The target is the Toprim domain of recombination protein RecR from Flavobacterium johnsoniae.

Target sequence: QTICVVEDIRDVMAIENTGQYKGIYHVLGGKISPIEGVGPSQLNISSLVEKVKSGKVVEIIFALSSTMEGDTTNFYIYKQIAESEIIISTIARGIS

Starting nanobody, with each chain numbered sequentially: EVQLVESGGGLVQPGGSLTLSCAASGFTFSPDIYAWYRQAPGKKRELVAGIITDVTKRYADSVKGRFTISRDNAKNSVYLQMNSLRAEDTAVYYCAAVVFDEERGELYYYWGQGTLVTVSS

The two are predicted to dock like this:
């Protein structure tokens, strides 16, 4: 299965409105932010990693913000799943 | 002990250039992520530039095309090349490092003491 990883539910709505993606989503609930004190334990990252390690995921598409926080979040998740045999893709998002 | 030490700040005329350096020491593993932040009087601290490994670089819109972040992993150092400086770039600049504790699934944020950059005629 293919999972599109997004920061919040509004991202799901934006991607659904394109009509281009038919898979499922994983909503993190935010992004890692050193300034705001948001770490990985406050986000839905461990459940995503568990899904990937279960062996049922074929592809992860990261659709996070094209910002330092989005890239930090992406990198942290990548480090957790890098040894898995899955396809990892990234969709660039606009800076907000 | 973990330390980040910034250097290279100073007084410079508009249009001038400065290079900031940040030397990192005391880390068990080299940080994957470094960033430069700045704080001007009366404003909150804002991201200026960030670098993840040697690959991904991000810049604030206000500095794109003028500032360049780079790192030298052999020296555990990160740099900010600042060109075409403007009065609005006047601030205390802070180096930050983000370290991931893979065993606990946590990250730790480390900050330097800051270096002052003043852009004035």
């Amino acid at each position: 299965q293919t999972i599109c990883v997004v920061e919040d539910i509004r991202d799901v709505m934006a991607i659904e409105n394109t009509g281009q993606y038919k898979g499922i989503y994983h909503v993190l609930g935010g992004k890692i932010s050193p300034i705001e004190g948001v770490g990985p334990s406050q986000l839905n990252i461990s459940s995503l990693v568990e899904k990937v390690k279960s062996g049922k995921v074929v592809e992860i598409i990261f659709a996070l913000s094209s910002t330092m926080e989005g890239d930090t979040t992406n990198f942290y998740i990548y480090k957790q799943i890098a040894e898995s045999e899955i396809i990892i893709s990234t969709i660039a998002r606009g800076i907000s | 002990e973990v330390q980040l030490v910034e250097s290279g700040g100073g007084l410079v005329q508009p249009g001038g250039s400065l290079t900031l350096s940040c030397a990192a020491s005391g880390f068990t593993f080299s940080p994957d992520i470094y960033a430069w932040y700045r704080q001007a009087p009366g404003k909150k601290r804002e991201l200026v530039a960030g670098i993840i490994t040697d690959v991904t670089k991000r810049y604030a819109d206000s500095v794109k095309g003028r500032f360049t972040i780079s790192r030298d992993n052999a020296k555990n150092s990160v740099y900010l090349q600042m060109n075409s400086l403007r009065a609005e770039d006047t601030a205390v600049y802070y180096c930050a490092a983000v370290v991931f504790d893979e065993e606990r699934g946590e990250l730790y944020y480390y900050w330097g003491q800051g270096t002052l950059v003043t852009v004035s005629s």

All structures and binding outcomes here are computed, not measured in the laboratory.

With L107M introduced in CDR3, the predicted affinity of the binder for the target rises. Leu107 rests against target Ile32 and Pro40, whereas methionine keeps Ile32 and reaches Pro34 and Gly39. Nearby, binder Gly105 trades its backbone hydrogen bond to target Tyr76 for one to the backbone of Ser41. The flexible, unbranched side chain may let the loop settle more comfortably. This design becomes the parent sequence.

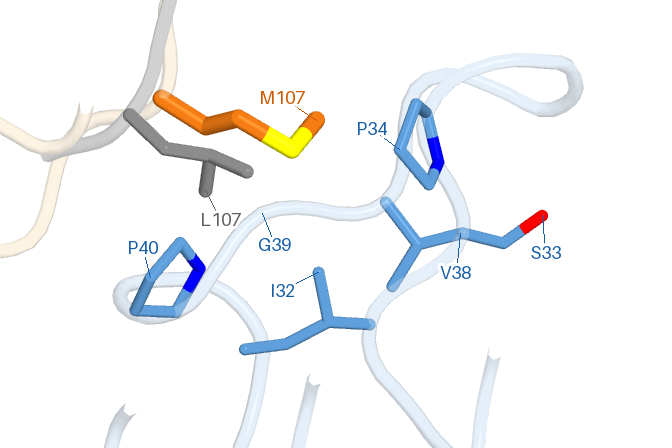
L107M with target Ile32, Pro34, Gly39 and Pro40, showing the old side chain in gray, the new one in orange and target residues in blue. Dashes in these pictures mark polar contacts in a single prediction; the text goes by what most predictions agree on, which may be fewer bonds.

The CDR3 swap E102F improves modelled binding relative to the parent sequence. Glu102 forms a salt bridge with target Lys79 and touches Gln80, while phenylalanine lies against Phe75, Tyr76 and Lys79 on the same helix. Binder Ile33, Phe100 and Tyr109 gain contacts with target Met68, Thr72 and Ile35, respectively. Binder Asp32 also loses its salt bridge to Lys79, which suggests that aromatic packing is worth more here than charge pairing. The swap is carried forward.

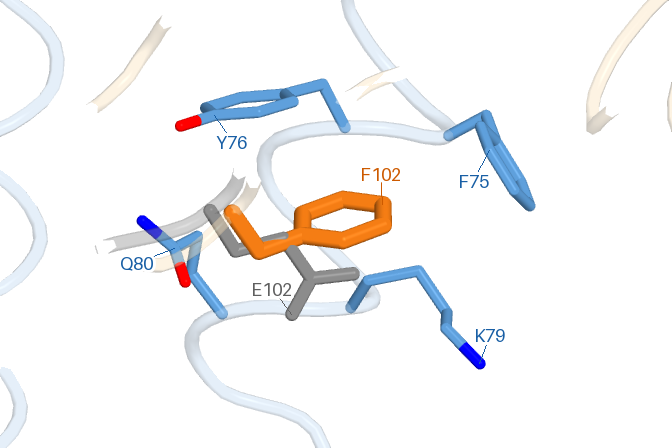
E102F with target Phe75, Tyr76, Lys79 and Gln80.

Next to the parent sequence, the R58L design is predicted to bind worse. In CDR2, Arg58 lies along target Ser66, Thr67 and Met68, with a hydrogen bond to the Ser66 backbone and a salt bridge to Asp71. Leucine touches Met68 and Asp71 but offers neither polar interaction, and binder Ile52 loses Met68. Placing a nonpolar group beside the carboxylate is a likely cost, and arginine stays.

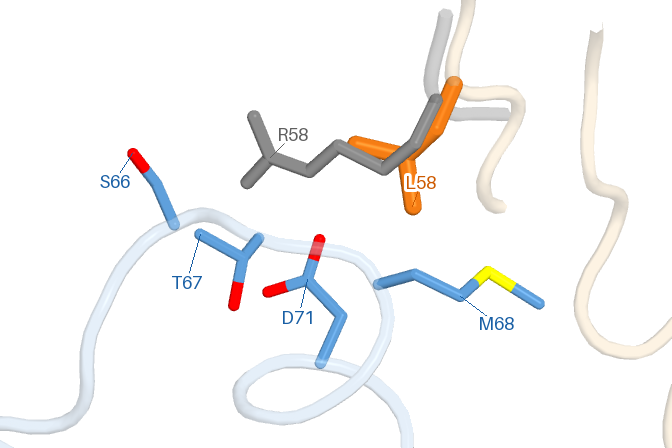
R58L with target Ser66, Thr67, Met68 and Asp71.

G105W against the parent sequence is roughly a tie in computed binding. Tryptophan at this CDR3 position spreads over target Ile45, Ser46, Val49, Tyr76 and Gln80, but glycine's backbone hydrogen bond with Ser41 disappears, and binder Phe102 loses target Phe75. The added surface brings no evident net benefit, and the swap is not kept.

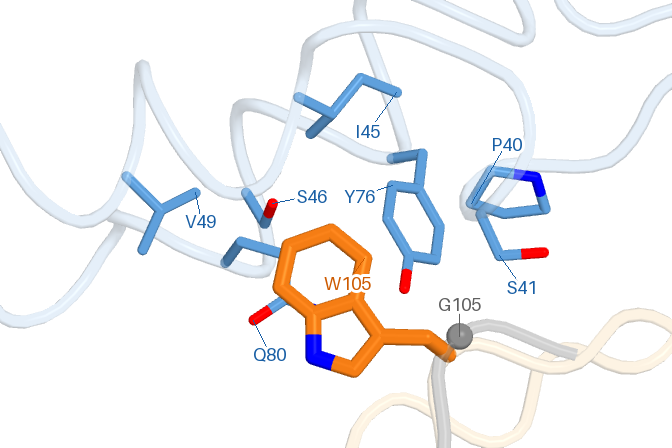
G105W with target Ser41, Ile45, Ser46, Val49, Tyr76 and Gln80.

With D32L introduced in CDR1, predicted affinity falls sharply. Both aspartate and leucine touch target Phe75, but in the variant, binder Phe100 and Phe102 lose their contacts with that ring. The parent sequence already lacks the Asp32 salt bridge, so a more plausible cause is that leucine disturbs CDR3 packing around Phe75. Asp32 is retained.

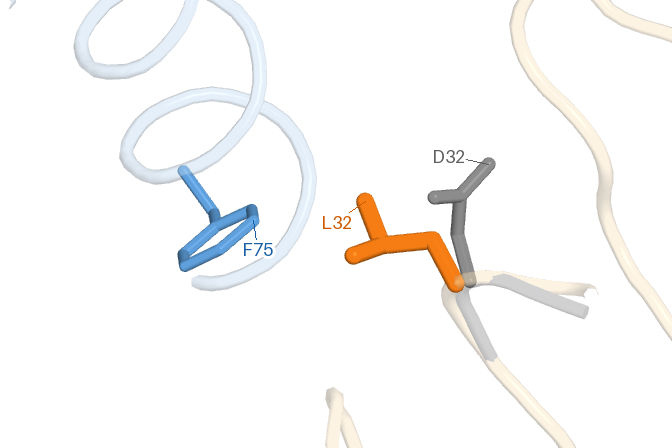
D32L with target Phe75.

The CDR3 swap V98I weakens modelled binding relative to the parent sequence. Isoleucine meets target Pro34 just as valine does, so its extra carbon finds no new partner. Meanwhile binder Ile33, Phe102 and Tyr109 separate from target Met68, Phe75 and Ile35, respectively. The added bulk may shift the surrounding loops, and valine stays.

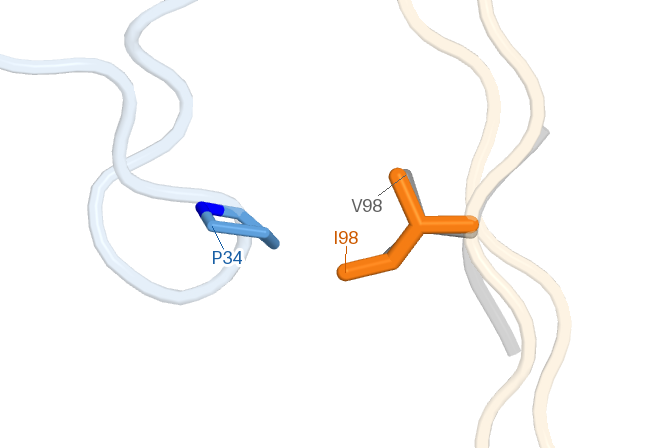
V98I with target Pro34.

Compared with the parent sequence, the F100L design is expected to bind far worse. In CDR3, Phe100 spans target Ile32 and Pro40 and the helix residues Thr72, Phe75 and Tyr76. Leucine reaches only Phe75 and Tyr76, and the same contacts that V98I disrupts elsewhere are lost again. The large, flat ring appears to connect parts of the site that a smaller hydrophobic group cannot. Phe100 remains.

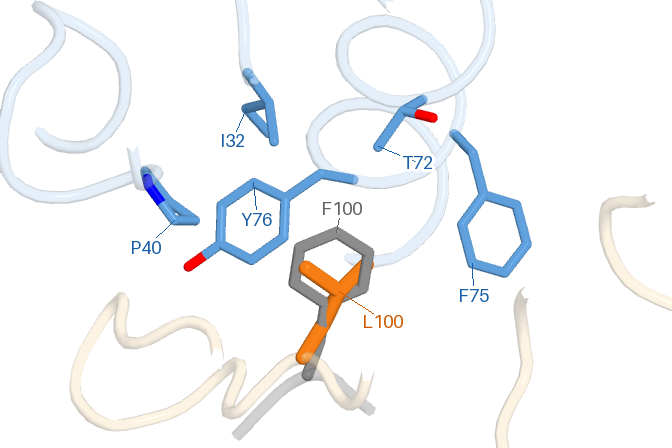
F100L with target Ile32, Pro40, Thr72, Phe75 and Tyr76.

Between F102W and the parent sequence, the predicted binding advantage goes to the parent. Tryptophan keeps target Phe75, Tyr76 and Lys79 and adds Gln80. However, binder Phe100 loses target Thr72 and Phe75, and binder Ile33 loses Met68. The larger ring seems to fit at the expense of its neighbor, so it is set aside.

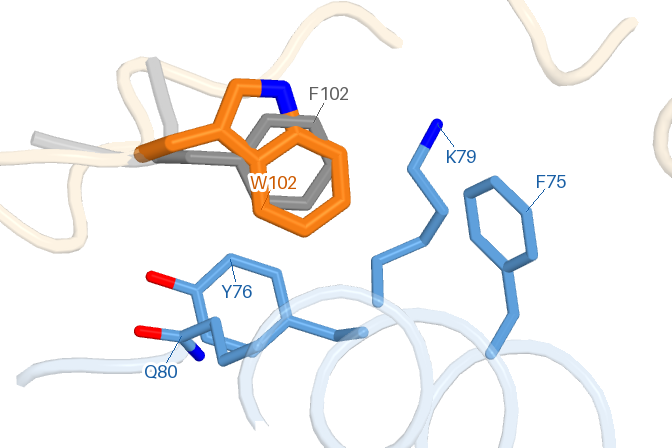
F102W with target Phe75, Tyr76, Lys79 and Gln80.

With F102S introduced, computed affinity falls below that of the parent sequence. Serine has no lasting contact with the target, giving up the ring's packing against Phe75, Tyr76 and Lys79. Binder Arg45 and Met107 gain target Ile35 and Pro40, respectively, but other contacts go, including the backbone bond between binder Gly105 and target Ser41. A small polar side chain probably cannot cover this helix face, and the swap is dropped.

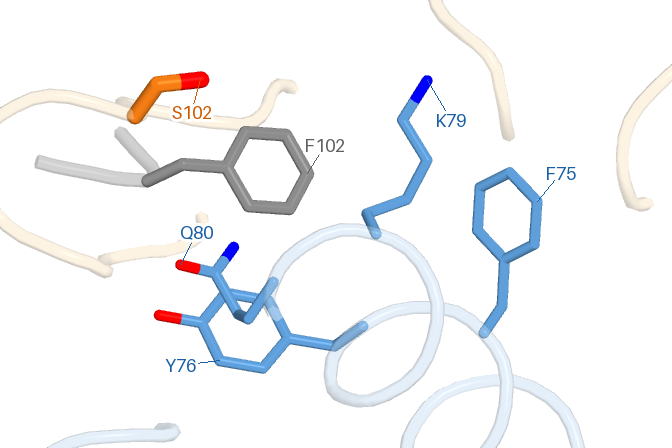
F102S with target Phe75, Tyr76, Lys79 and Gln80.

The swap R58N leaves modelled binding about equivalent to that of the parent sequence. Asparagine no longer reaches target Ser66 or Thr67, but it keeps Met68 and replaces the salt bridge to Asp71 with a hydrogen bond. Taken with R58L, this suggests that a polar partner for Asp71 matters more than a positive charge. The parent keeps Arg58.

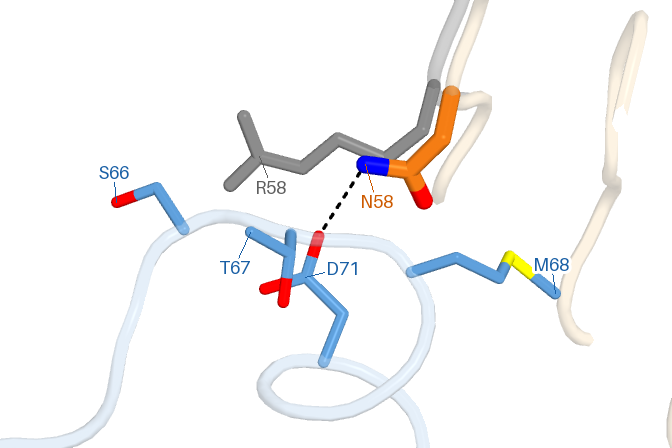
R58N with target Ser66, Thr67, Met68 and Asp71.

Next to the parent sequence, the Y109V design is predicted to bind better. In CDR3, Tyr109 touches target Pro34 and Ile35. Valine retains only Pro34, while binder framework residue Arg45 comes into contact with Ile35. The smaller side chain may make room for the framework to approach, although the contacts alone do not establish the cause. This swap joins L107M/E102F in the parent sequence.

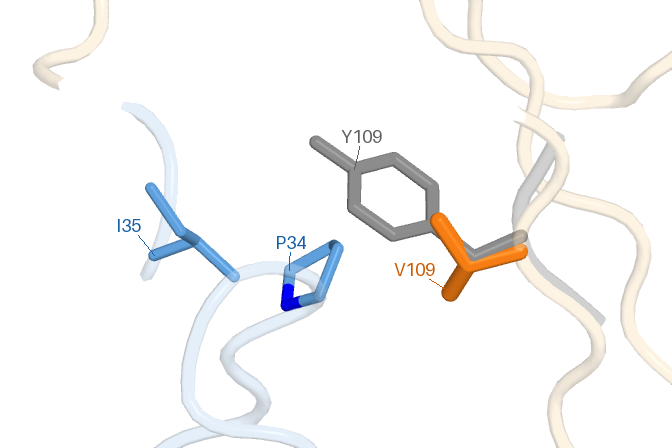
Y109V with target Pro34 and Ile35.

G50A against the updated parent sequence is about even in computed binding. Gly50, in CDR2, only grazes target Met68, and the alanine methyl group makes a fuller contact. Binder Met107 also gains target Gly37, but binder Ile33 and Ile52 both lose Met68. Packing around the target methionine seems merely to be redistributed, and glycine stays.

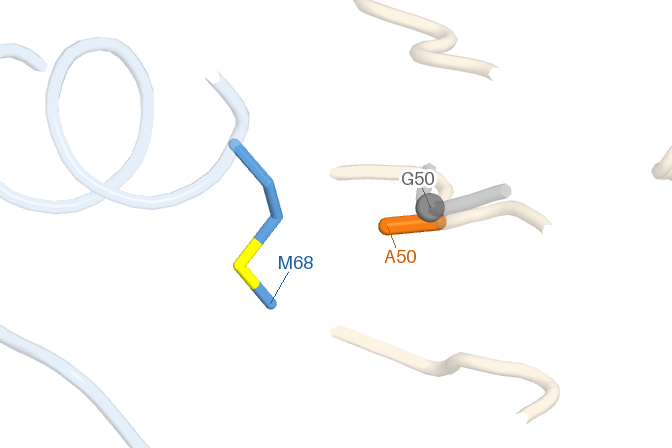
G50A with target Met68.

With M107V introduced, predicted affinity drops steeply. In the current parent sequence, Met107 lies against target Pro34 and Gly39. Valine meets Ile32, Pro34 and Pro40, and the binder Gly105 backbone gains a hydrogen bond to target Ser41. Binder Ile33, Arg45 and Phe102, however, lose target Met68, Ile35 and Phe75, respectively. A short, branched side chain may alter how the whole binder sits, and the swap is not kept.

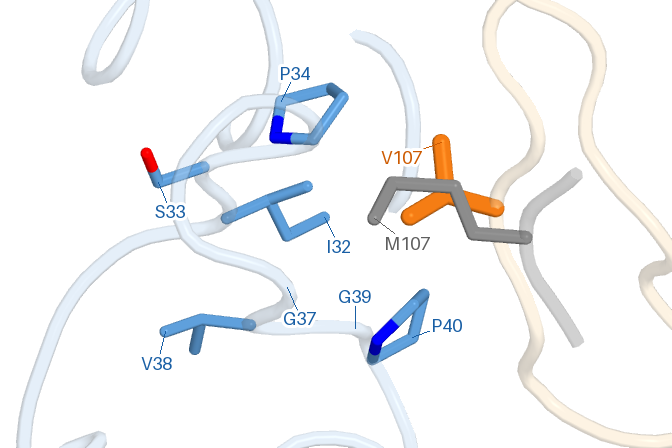
M107V with target Ile32, Pro34, Gly39 and Pro40.

The swap M107L, which restores the starting residue, makes modelled binding far worse than that of the parent sequence. Leucine keeps target Pro34 and Gly39 and adds Pro40, and binder Glu106 gains a hydrogen bond to target Ser41, so the local contacts do not explain the decline. Farther away, binder Phe100 and Phe102 lose target Phe75, and binder Ile33 loses Met68. As with valine, branching here may compromise packing elsewhere. Methionine is retained.

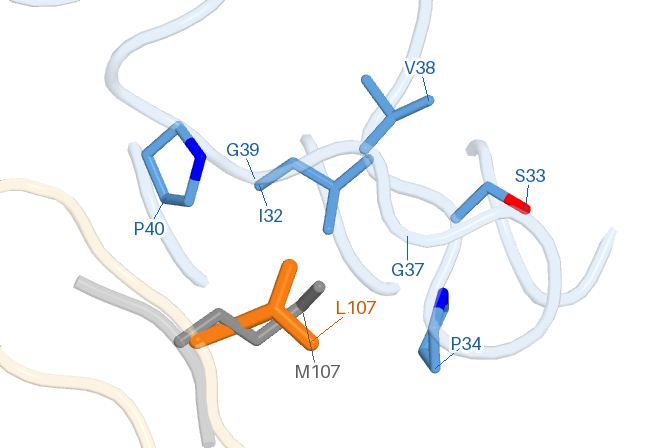
M107L with target Pro34, Gly39 and Pro40.

Compared with the parent sequence, the G105H design is expected to bind about equally well. Histidine preserves the backbone hydrogen bond with target Ser41, rests against Ser41 and Tyr76, and forms a hydrogen bond to Tyr76. These additions may only repay the cost of removing water from a polar ring. The parent is unchanged.

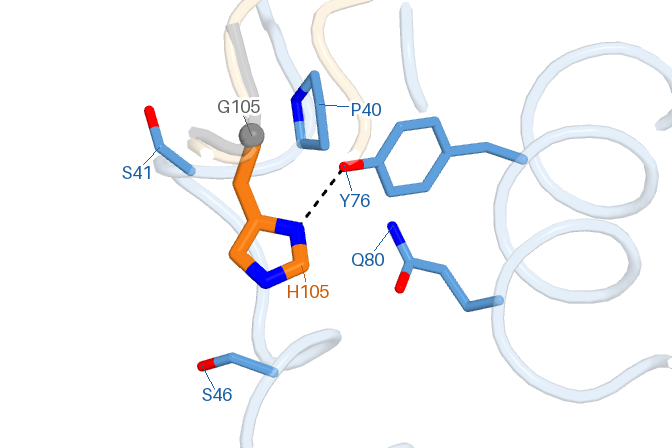
G105H with target Ser41 and Tyr76.

G105F against the parent sequence is essentially a draw in predicted binding. Phenylalanine keeps the backbone bond with target Ser41 and contacts Pro40, Ser41, Ile45, Ser46, Tyr76 and Gln80. The contacts do not reveal why this broader coverage brings no gain. Gly105 stays.

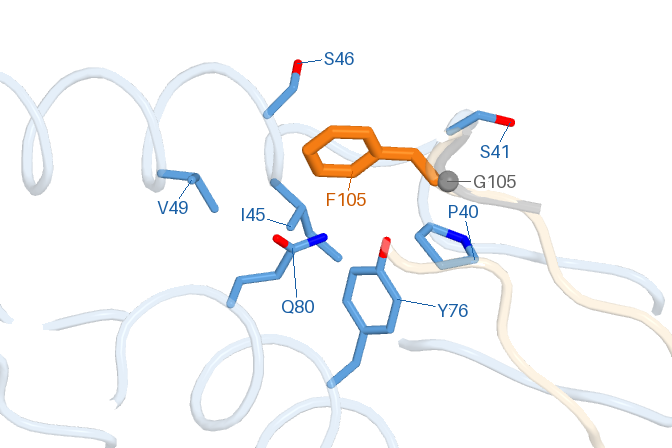
G105F with target Pro40, Ser41, Ile45, Ser46, Tyr76 and Gln80.

With F102V introduced, computed affinity falls. In this parent sequence, Phe102 covers target Phe75, Tyr76, Lys79 and Gln80, with a backbone hydrogen bond to Gln80. Valine retains only the packing against Gln80, while binder Phe100 loses target Phe75 and binder Ile33 loses Met68. The salt bridge between binder Asp32 and target Lys79 returns but apparently cannot make up for the missing ring. The swap is dropped.

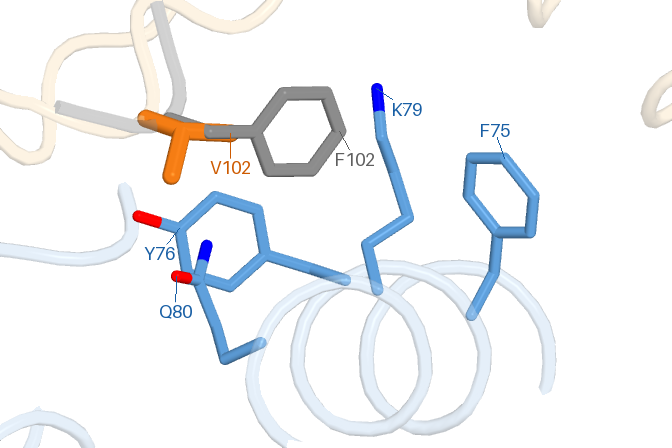
F102V with target Phe75, Tyr76, Lys79 and Gln80.

The best design overall is E102F/L107M/Y109V. It is predicted to bind far better than the starting nanobody, and its interface is modelled with confidence.

Final sequence: EVQLVESGGGLVQPGGSLTLSCAASGFTFSPDIYAWYRQAPGKKRELVAGIITDVTKRYADSVKGRFTISRDNAKNSVYLQMNSLRAEDTAVYYCAAVVFDFERGEMYVYWGQGTLVTVSS

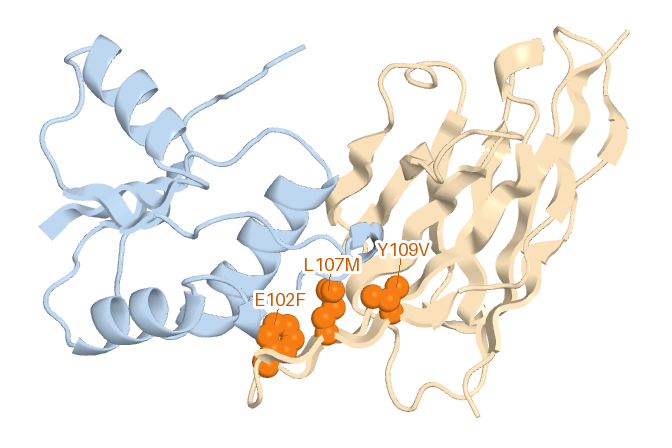
The final complex, with the target in pale blue, the binder in pale orange and the E102F/L107M/Y109V side chains as orange spheres.

The predictions favor a binder that covers the target helix around Phe75, Tyr76 and Lys79 with closely fitted aromatic rings. Binder Phe100 links that helix to target Ile32 and Pro40, and leucine is a very poor substitute. At binder position 102, phenylalanine is preferred to charged glutamate, smaller serine or valine, and larger tryptophan. Along the target stretch from Pro34 to Gly39, the favored binder residues are unbranched methionine at 107 and compact valines at 98 and 109, with framework Tyr37, Arg45 and Trp111 against target Ile35.

Around target Met68, binder Ile33, Leu47 and Ile52 supply hydrophobic contact, while position 58 does best with a hydrogen bond donor for target Asp71, either arginine or asparagine. Binder position 105 tolerates large rings and position 50 tolerates alanine, without predicted benefit. The swaps to avoid include leucine at 32 or 58, isoleucine at 98 and branched residues at 107. Many of the disfavored designs keep or add local contacts while losing packing on target Phe75 or Met68, so a side chain is best judged by its effect on the whole interface.